Student: Which surface of the target, exodeoxyribonuclease III from Micrurus spixii, does this 63-residue minibinder cover?

Target: MGEELNVISININGLNSAKKRRKILGKLCKEKTDIISLQEIHIQKSDEKYLEYPKLGKLFTSPADKKKKKGIAVYIREEIKTKLVFVDPNGRILMLEIWLPHKKVLFAFIYAPNEKQQEFYKNLHEKIVEFEQKNVCIIGDFNAIMAYRRDYKGEKREKKRILPKACLEMFK

Starting binder: MALRRSGFAVPLTNENGNQIFLVDVSAAADDDSAVLSSSSFEFEPLDKEDGILRFRLRSVPDQ

Predicted complex (target, then binder):
Amino acid sequence: MGEELNVISININGLNSAKKRRKILGKLCKEKTDIISLQEIHIQKSDEKYLEYPKLGKLFTSPADKKKKKGIAVYIREEIKTKLVFVDPNGRILMLEIWLPHKKVLFAFIYAPNEKQQEFYKNLHEKIVEFEQKNVCIIGDFNAIMAYRRDYKGEKREKKRILPKACLEMFK
Amino acid sequence: MALRRSGFAVPLTNENGNQIFLVDVSAAADDDSAVLSSSSFEFEPLDKEDGILRFRLRSVPDQ
């Protein structure tokens, strides 16, 4: 029986407003959560101090300059041993080593683009391989699509969430 | 269109034998009540309200 992590993930759609930061982060403090992952924070590197919130735990960011509709922030409960290992310059990949009760895990927090996905997933794969970790957990917005599964007659049977082709090719 | 706010998990093993667990927080799986697992992780979706996805991850002990 392993220990469990409670995780919250939010595409927040911007945190440049001090009023919004205060309201949202204050609400999150009332959750009993080990990991909080925020996407689309819209906070550049020079402003990441405004995301510091000790009651939520340790803060890690992948900020994005000048593009505004990107960025990742992750809060990790203070008691969980964590090491920052990679931040991409485009606010779409944040990688942490996290020591869980039974194993060390490479966590990659992502916010995949809707264009040039092959380039994104190739870069992600190269970074993951670089760390040679046996256990990898990739969490985030994969920009996955809905596709119909078809029977042997070509008729549509059911609509299922599938990973992007570029992602699947990366992990073959 | 609302599918962006759903989440699901896919366990994979790459050609090098690495255990990779993908958790897509933009969409819910059609069978949300199922716990998805690999040799290393279990994923349990909890709720998805107002764009907030809550779930659990468990590390699986070595056997």

Tutor: It lies along two exposed strand edges, around target Leu5 to Ser9 and Val136 to Gly140, and reaches a greasy patch formed by target Phe142, Leu163 and Phe171. All structures and binding effects here are computed, not measured. Each step mutates the parent sequence, the best binder so far, and is compared with it.

Student: What happens with glutamine 19 to leucine, phenylalanine 21 to proline and leucine 57 to glutamine?

Tutor: This variant is expected to be a much weaker binder, with no reliable placement. Proline lacks the backbone NH that Phe21 uses in pairing with target Val136 and Ile138, and glutamine puts a polar group where Leu57 meets target Phe107. Either could contribute.

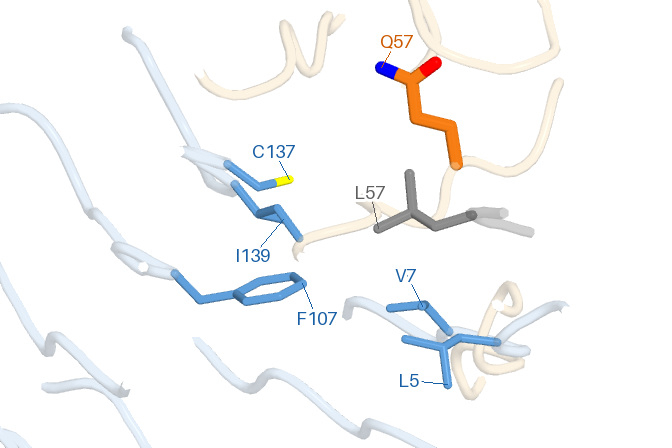
Leucine 57 to glutamine, overlaid on the parent's pose near target Leu5 and Phe107, with the old side chain gray, the new orange and target residues blue. Each close-up shows one of several predicted models, with close polar atoms joined by dashes; a bond that most other predictions lack is treated as absent in the text.

Student: And phenylalanine 8 to lysine with aspartate 24 to asparagine?

Tutor: The pair is predicted to be harmful. Asn24 removes a negative charge beside target Asp141 and adds a hydrogen bond to target Ala144, but the binder shifts and its Val10 leaves target Leu163. Loop position 8 makes no lasting contact either way.

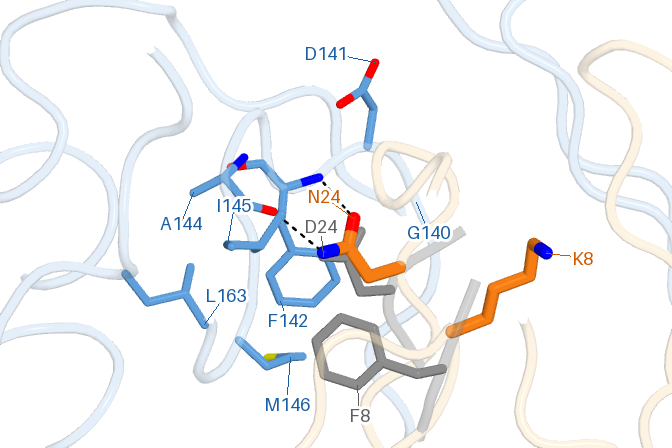
Aspartate 24 to asparagine and phenylalanine 8 to lysine, with target Asp141, Phe142 and Ala144.

Student: How about leucine 22 to isoleucine with alanine 27 to tyrosine?

Tutor: A much weaker binder is expected. Leu22 rests against target Ile138 and Phe142, whereas isoleucine, branched nearer the backbone, only grazes them. Tyr27 finds no stable partner, and binder Val10 again loses target Leu163.

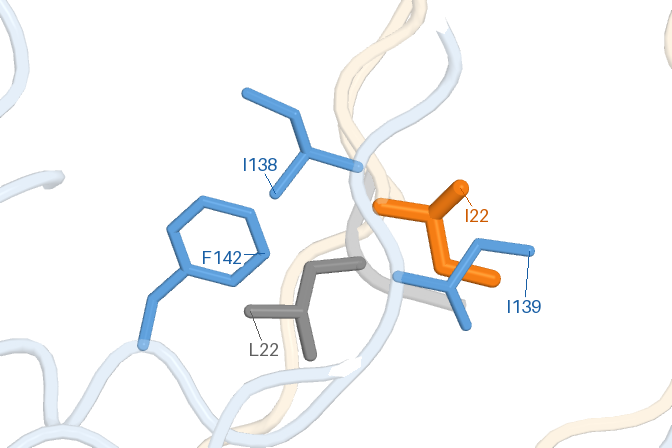
Leucine 22 to isoleucine near target Ile138 and Phe142, with the parent overlaid on the new pose.

Student: What does leucine 53 to histidine do?

Tutor: It is predicted to be harmless, without a clear gain, so the parent sequence stays. This strand position pairs with target Ser9 through its backbone, which histidine does equally well.

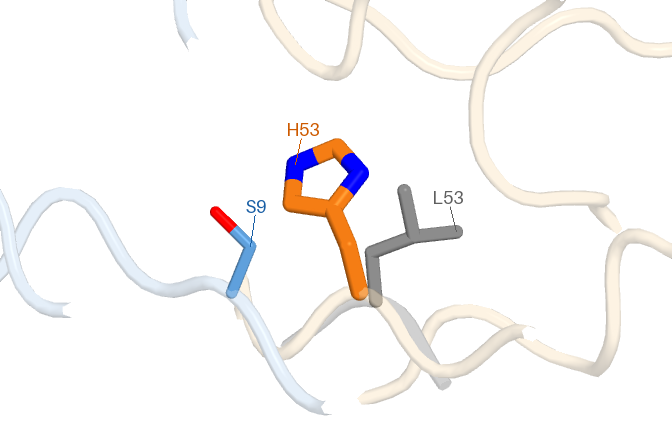
Leucine 53 to histidine beside target Ser9.

Student: What about leucine 22 to isoleucine, alanine 27 to leucine and glycine 51 to asparagine?

Tutor: Together they are predicted to be harmful. Leu27 gains packing on target Ala144 and Arg161, and Asn51 hydrogen-bonds to target Asn11. However, position 22 trades target Ile138 for Phe171, and binder Val10 loses target Leu163. New contacts need not outweigh lost ones.

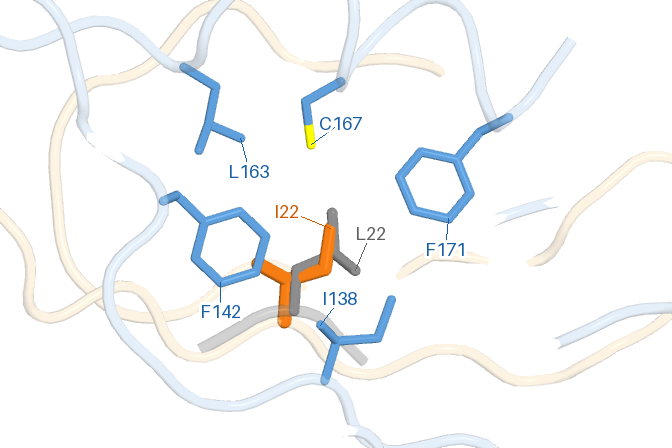
Leucine 22 to isoleucine among target Ile138, Phe142 and Phe171.

Student: And leucine 3 to valine, leucine 22 to methionine and valine 25 to aspartate?

Tutor: This is expected to be a stronger binder, and becomes the parent sequence. Long, flexible Met22 keeps target Ile138 and Phe142 while reaching Cys167 and Phe171. Asp25 hydrogen-bonds to target Ser9, Ile10 and Gln39, despite the like charge of nearby Asp141. Val3 makes no lasting contact. Fuller hydrophobic packing is a plausible cause, but no mutation is isolated.

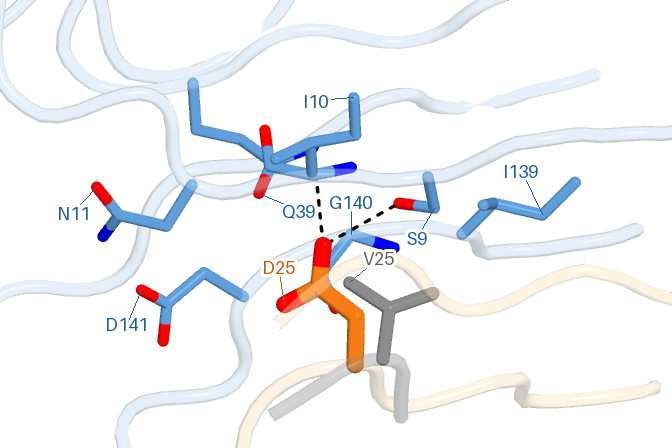
Valine 25 to aspartate near target Ser9, Gln39 and Asp141.

Student: How do valine 10 to serine and glutamate 15 to asparagine fare?

Tutor: They are expected to give a weaker binder. Small, polar serine gives up Val10's packing against target Leu163, the likelier cause, since Glu15 only brushes target Lys172 before its replacement.

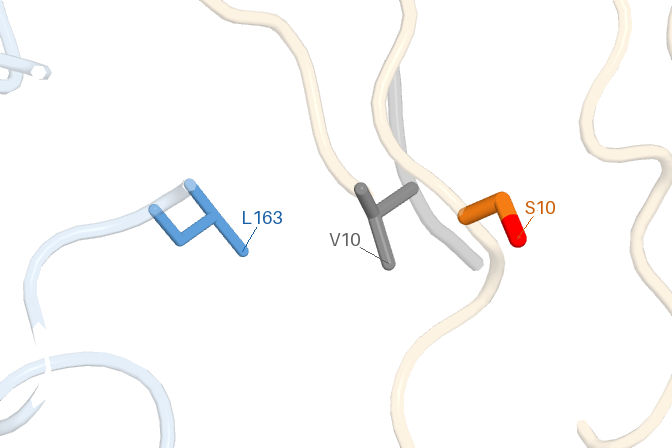
Valine 10 to serine near target Leu163.

Student: What about alanine 28 to aspartate?

Tutor: It is predicted to be helpful, and is carried forward. Alanine hardly reaches target Arg161, while Asp28 lies against target Lys160 and Arg161 and hydrogen-bonds to the arginine's backbone. A negative loop residue probably suits these positive neighbours.

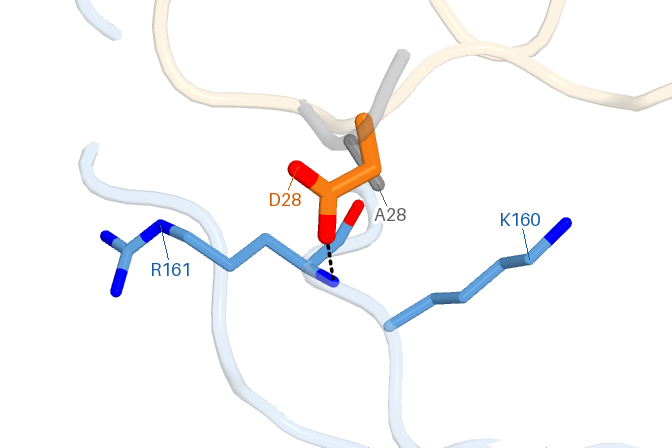
Alanine 28 to aspartate beside target Lys160 and Arg161.

Student: And valine 23 to proline with leucine 53 to serine?

Tutor: The pair is predicted to be very harmful, leaving no dependable pose. Val23 pairs its backbone with target Ile138 and Gly140, which proline would disrupt. Serine could in principle keep position 53's backbone pairing, so proline is the main suspect.

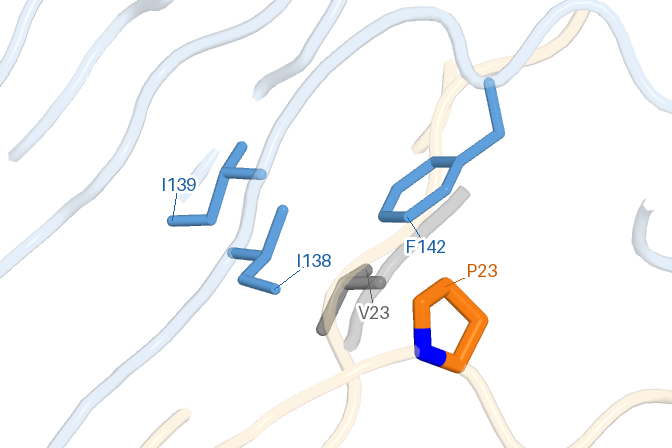
Valine 23 to proline near target Ile138 and Ile139.

Student: What follows from leucine 12 to valine, valine 23 to leucine and aspartate 31 to tryptophan?

Tutor: A far weaker binder is expected, and its placement is uncertain. Shortening Leu12 may lose target Phe171, leucine may fit target Ile139 less well than Val23, and tryptophan replaces an acid near target Lys160. These effects cannot be separated.

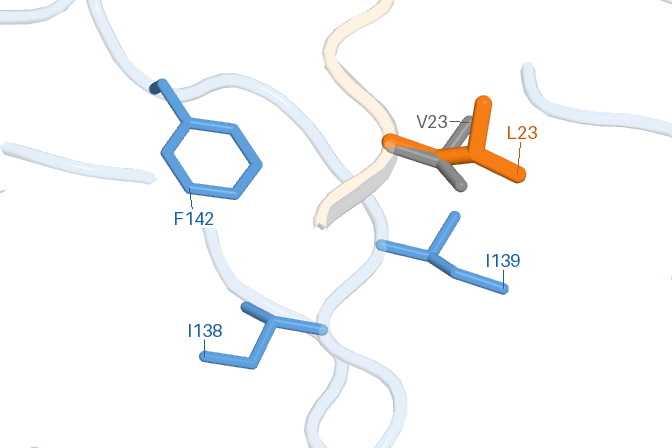
Valine 23 to leucine near target Ile138, Ile139 and Phe142.

Student: How about isoleucine 52 to valine?

Tutor: That is predicted to be very harmful. Valine still touches target Ile10, but binder Asp25 loses its contacts with that residue. The missing methyl group may loosen this corner, though the contacts hardly explain so large an effect.

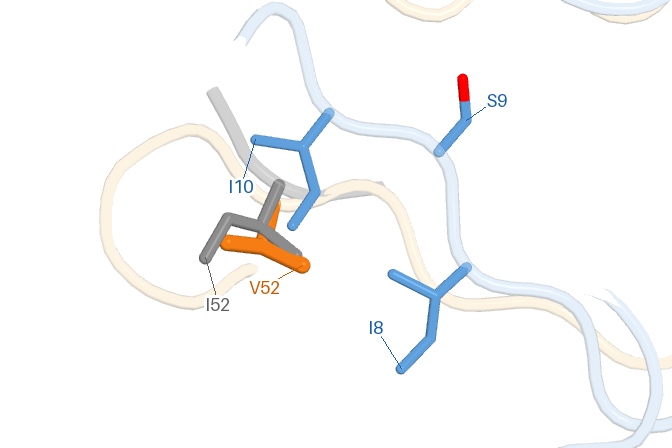
Isoleucine 52 to valine beside target Ile10.

Student: And aspartate 24 to glutamate, aspartate 25 to glutamate and proline 61 to tyrosine?

Tutor: This variant is expected to be a much weaker binder, with no trustworthy pose. Both aspartates sit close against the target near its Asp141, so longer acids may crowd the site while keeping the repulsion. Replacing Pro61, which rests on target His102, could also matter.

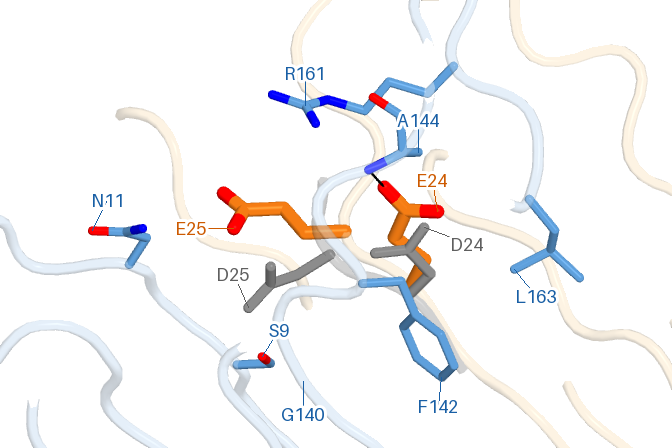
Aspartates 24 and 25 to glutamate near target Ser9, Gly140 and Phe142.

Student: What does phenylalanine 21 to tyrosine do?

Tutor: It is predicted to be strongly harmful. Backbone pairing with target Val136 and Ile138 survives, although binder Phe41 loses target Val136. The added hydroxyl may be awkward to bury, but the contacts leave this largely unexplained.

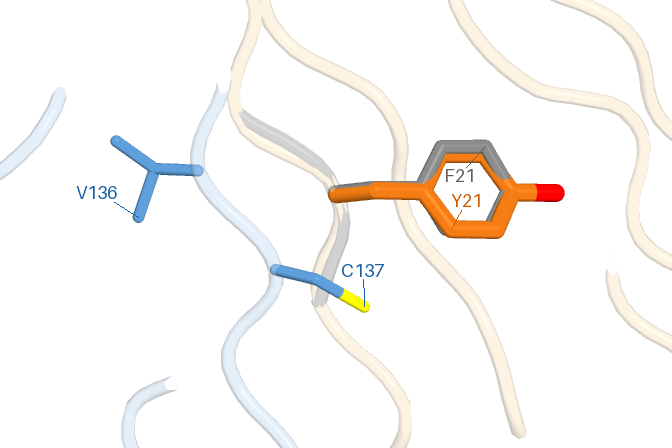
Phenylalanine 21 to tyrosine beside target Val136 and Cys137.

Student: And aspartate 25 to proline?

Tutor: The mutation is predicted to be harmless, but no improvement, so it is not kept. Loop residue Pro25 packs against target Ser9 and Gly140, losing aspartate's hydrogen bonds but also its repulsion with target Asp141. Those changes may cancel.

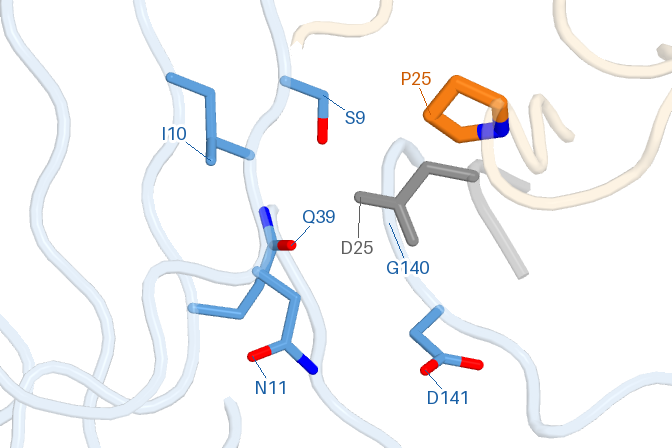
Aspartate 25 to proline near target Ser9, Gly140 and Asp141.

Student: What about glutamine 19 to glutamate with aspartate 25 to alanine?

Tutor: The result is expected to be a stronger binder, and is the new parent sequence. Glu19 retains backbone pairing with target Lys134 and Val136. Ala25 sheds the charge yet, unlike proline, keeps the backbone bond to target Gly140. Binder Asp28 also gains a salt bridge to target Arg161. Relieving repulsion may help, though Glu19 could share the credit.

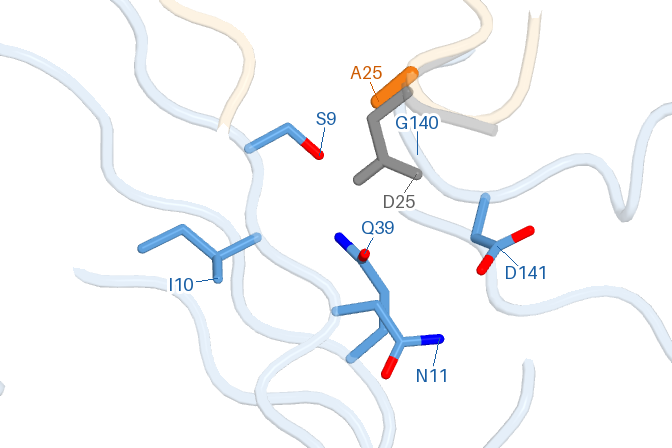
Aspartate 25 to alanine near target Gly140 and Asp141.

Student: How do asparagine 18 to glutamine and valine 60 to lysine fare?

Tutor: They are predicted to be harmful. Longer Gln18 leaves target Lys134 for Ile128 and Gln133, while Lys60 keeps the backbone bond to target Lys103. Elsewhere, binder Ser26 loses hydrogen bonds to target Asn143 and Ala144, which may be the cost.

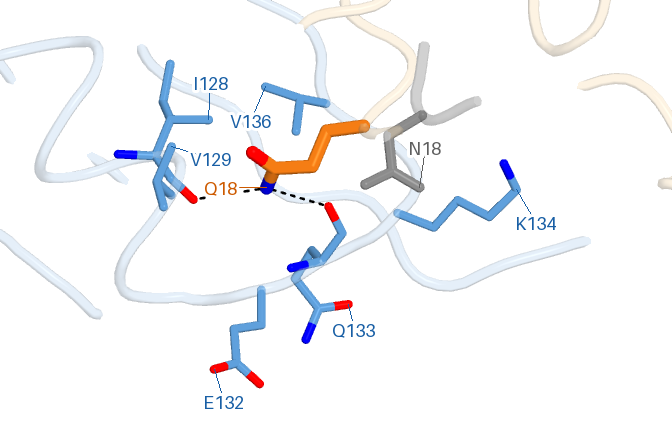
Asparagine 18 to glutamine near target Ile128, Gln133 and Lys134.

Student: And asparagine 18 to glutamine, aspartate 30 to glutamate and serine 59 to valine?

Tutor: A weaker binder is expected. Gln18 moves as before, and Glu30 loses a faint contact with target Lys160. Val59 retains target Leu100 and Lys103 and adds backbone pairing with Glu3, but binder Asp24 loses its bond to target Phe142.

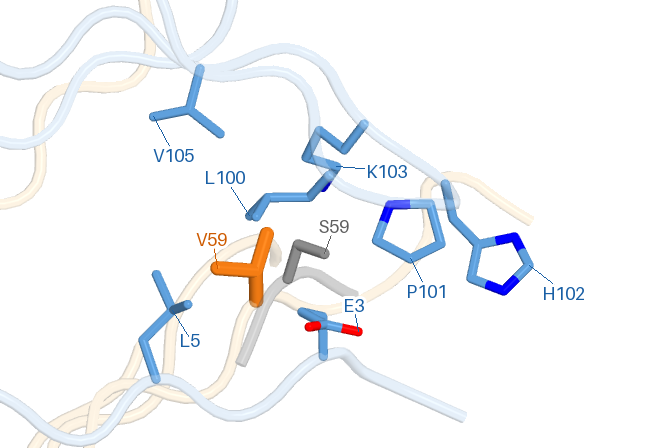
Serine 59 to valine near target Glu3, Leu100 and Lys103.

Student: What about asparagine 18 to glutamine, methionine 22 to leucine and serine 59 to valine?

Tutor: This combination is predicted to be harmful. Gln18 and Val59 repeat their new contacts, while Leu22 holds target Ile138 and Phe142 but gives up Leu163, Cys167 and Phe171. That fits a need for methionine's reach, although every Gln18 variant fares worse, so the blame is uncertain.

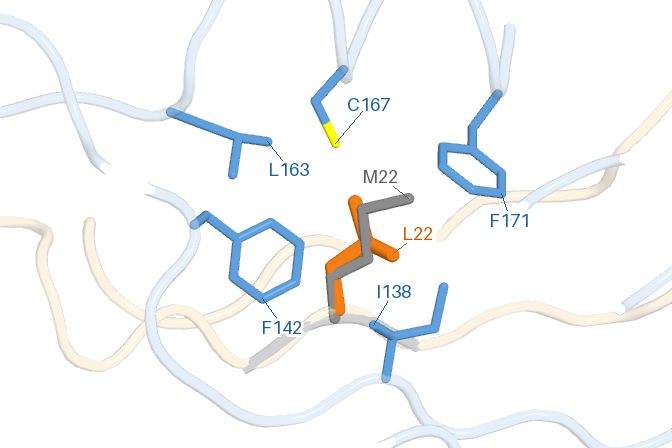
Methionine 22 to leucine among target Ile138, Phe142, Leu163, Cys167 and Phe171.

Student: Which design comes out best overall?

Tutor: The one carrying Val3, Glu19, Met22, Ala25 and Asp28. It is expected to be a much stronger binder than the starting design, and its interface is modelled with confidence.

Final binder: MAVRRSGFAVPLTNENGNEIFMVDASADADDDSAVLSSSSFEFEPLDKEDGILRFRLRSVPDQ

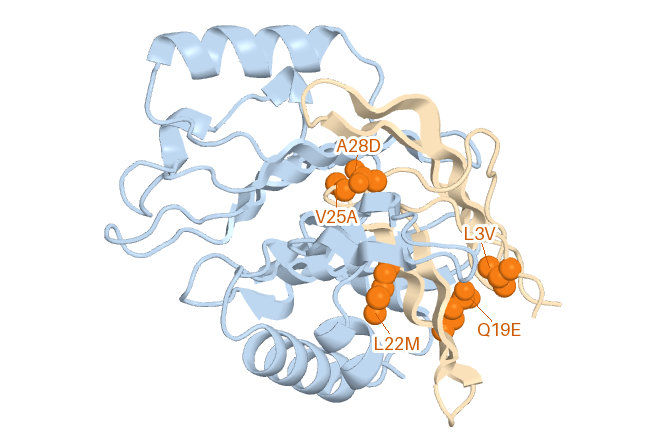
The final complex, with the target pale blue, the binder pale orange and the mutated side chains as orange spheres.

Student: So what does this target want from a binder?

Tutor: The predictions favor two strands paired with its exposed edges, through binder positions 19, 21 and 23 on one side and 53, 55 and 57 on the other. They favor hydrophobic Val10, Leu12 and a long Met22 over the target's greasy patch, a small neutral residue at 25 near target Asp141, and an acid at 28 beside target Lys160 and Arg161. Position 53 tolerates histidine, but Phe21 and Ile52 resist even conservative mutations. Judging from combined mutations, and so less certainly, they disfavor proline in the paired strands, a polar residue at 10, isoleucine at 22 and longer side chains at 18, 24 and 25.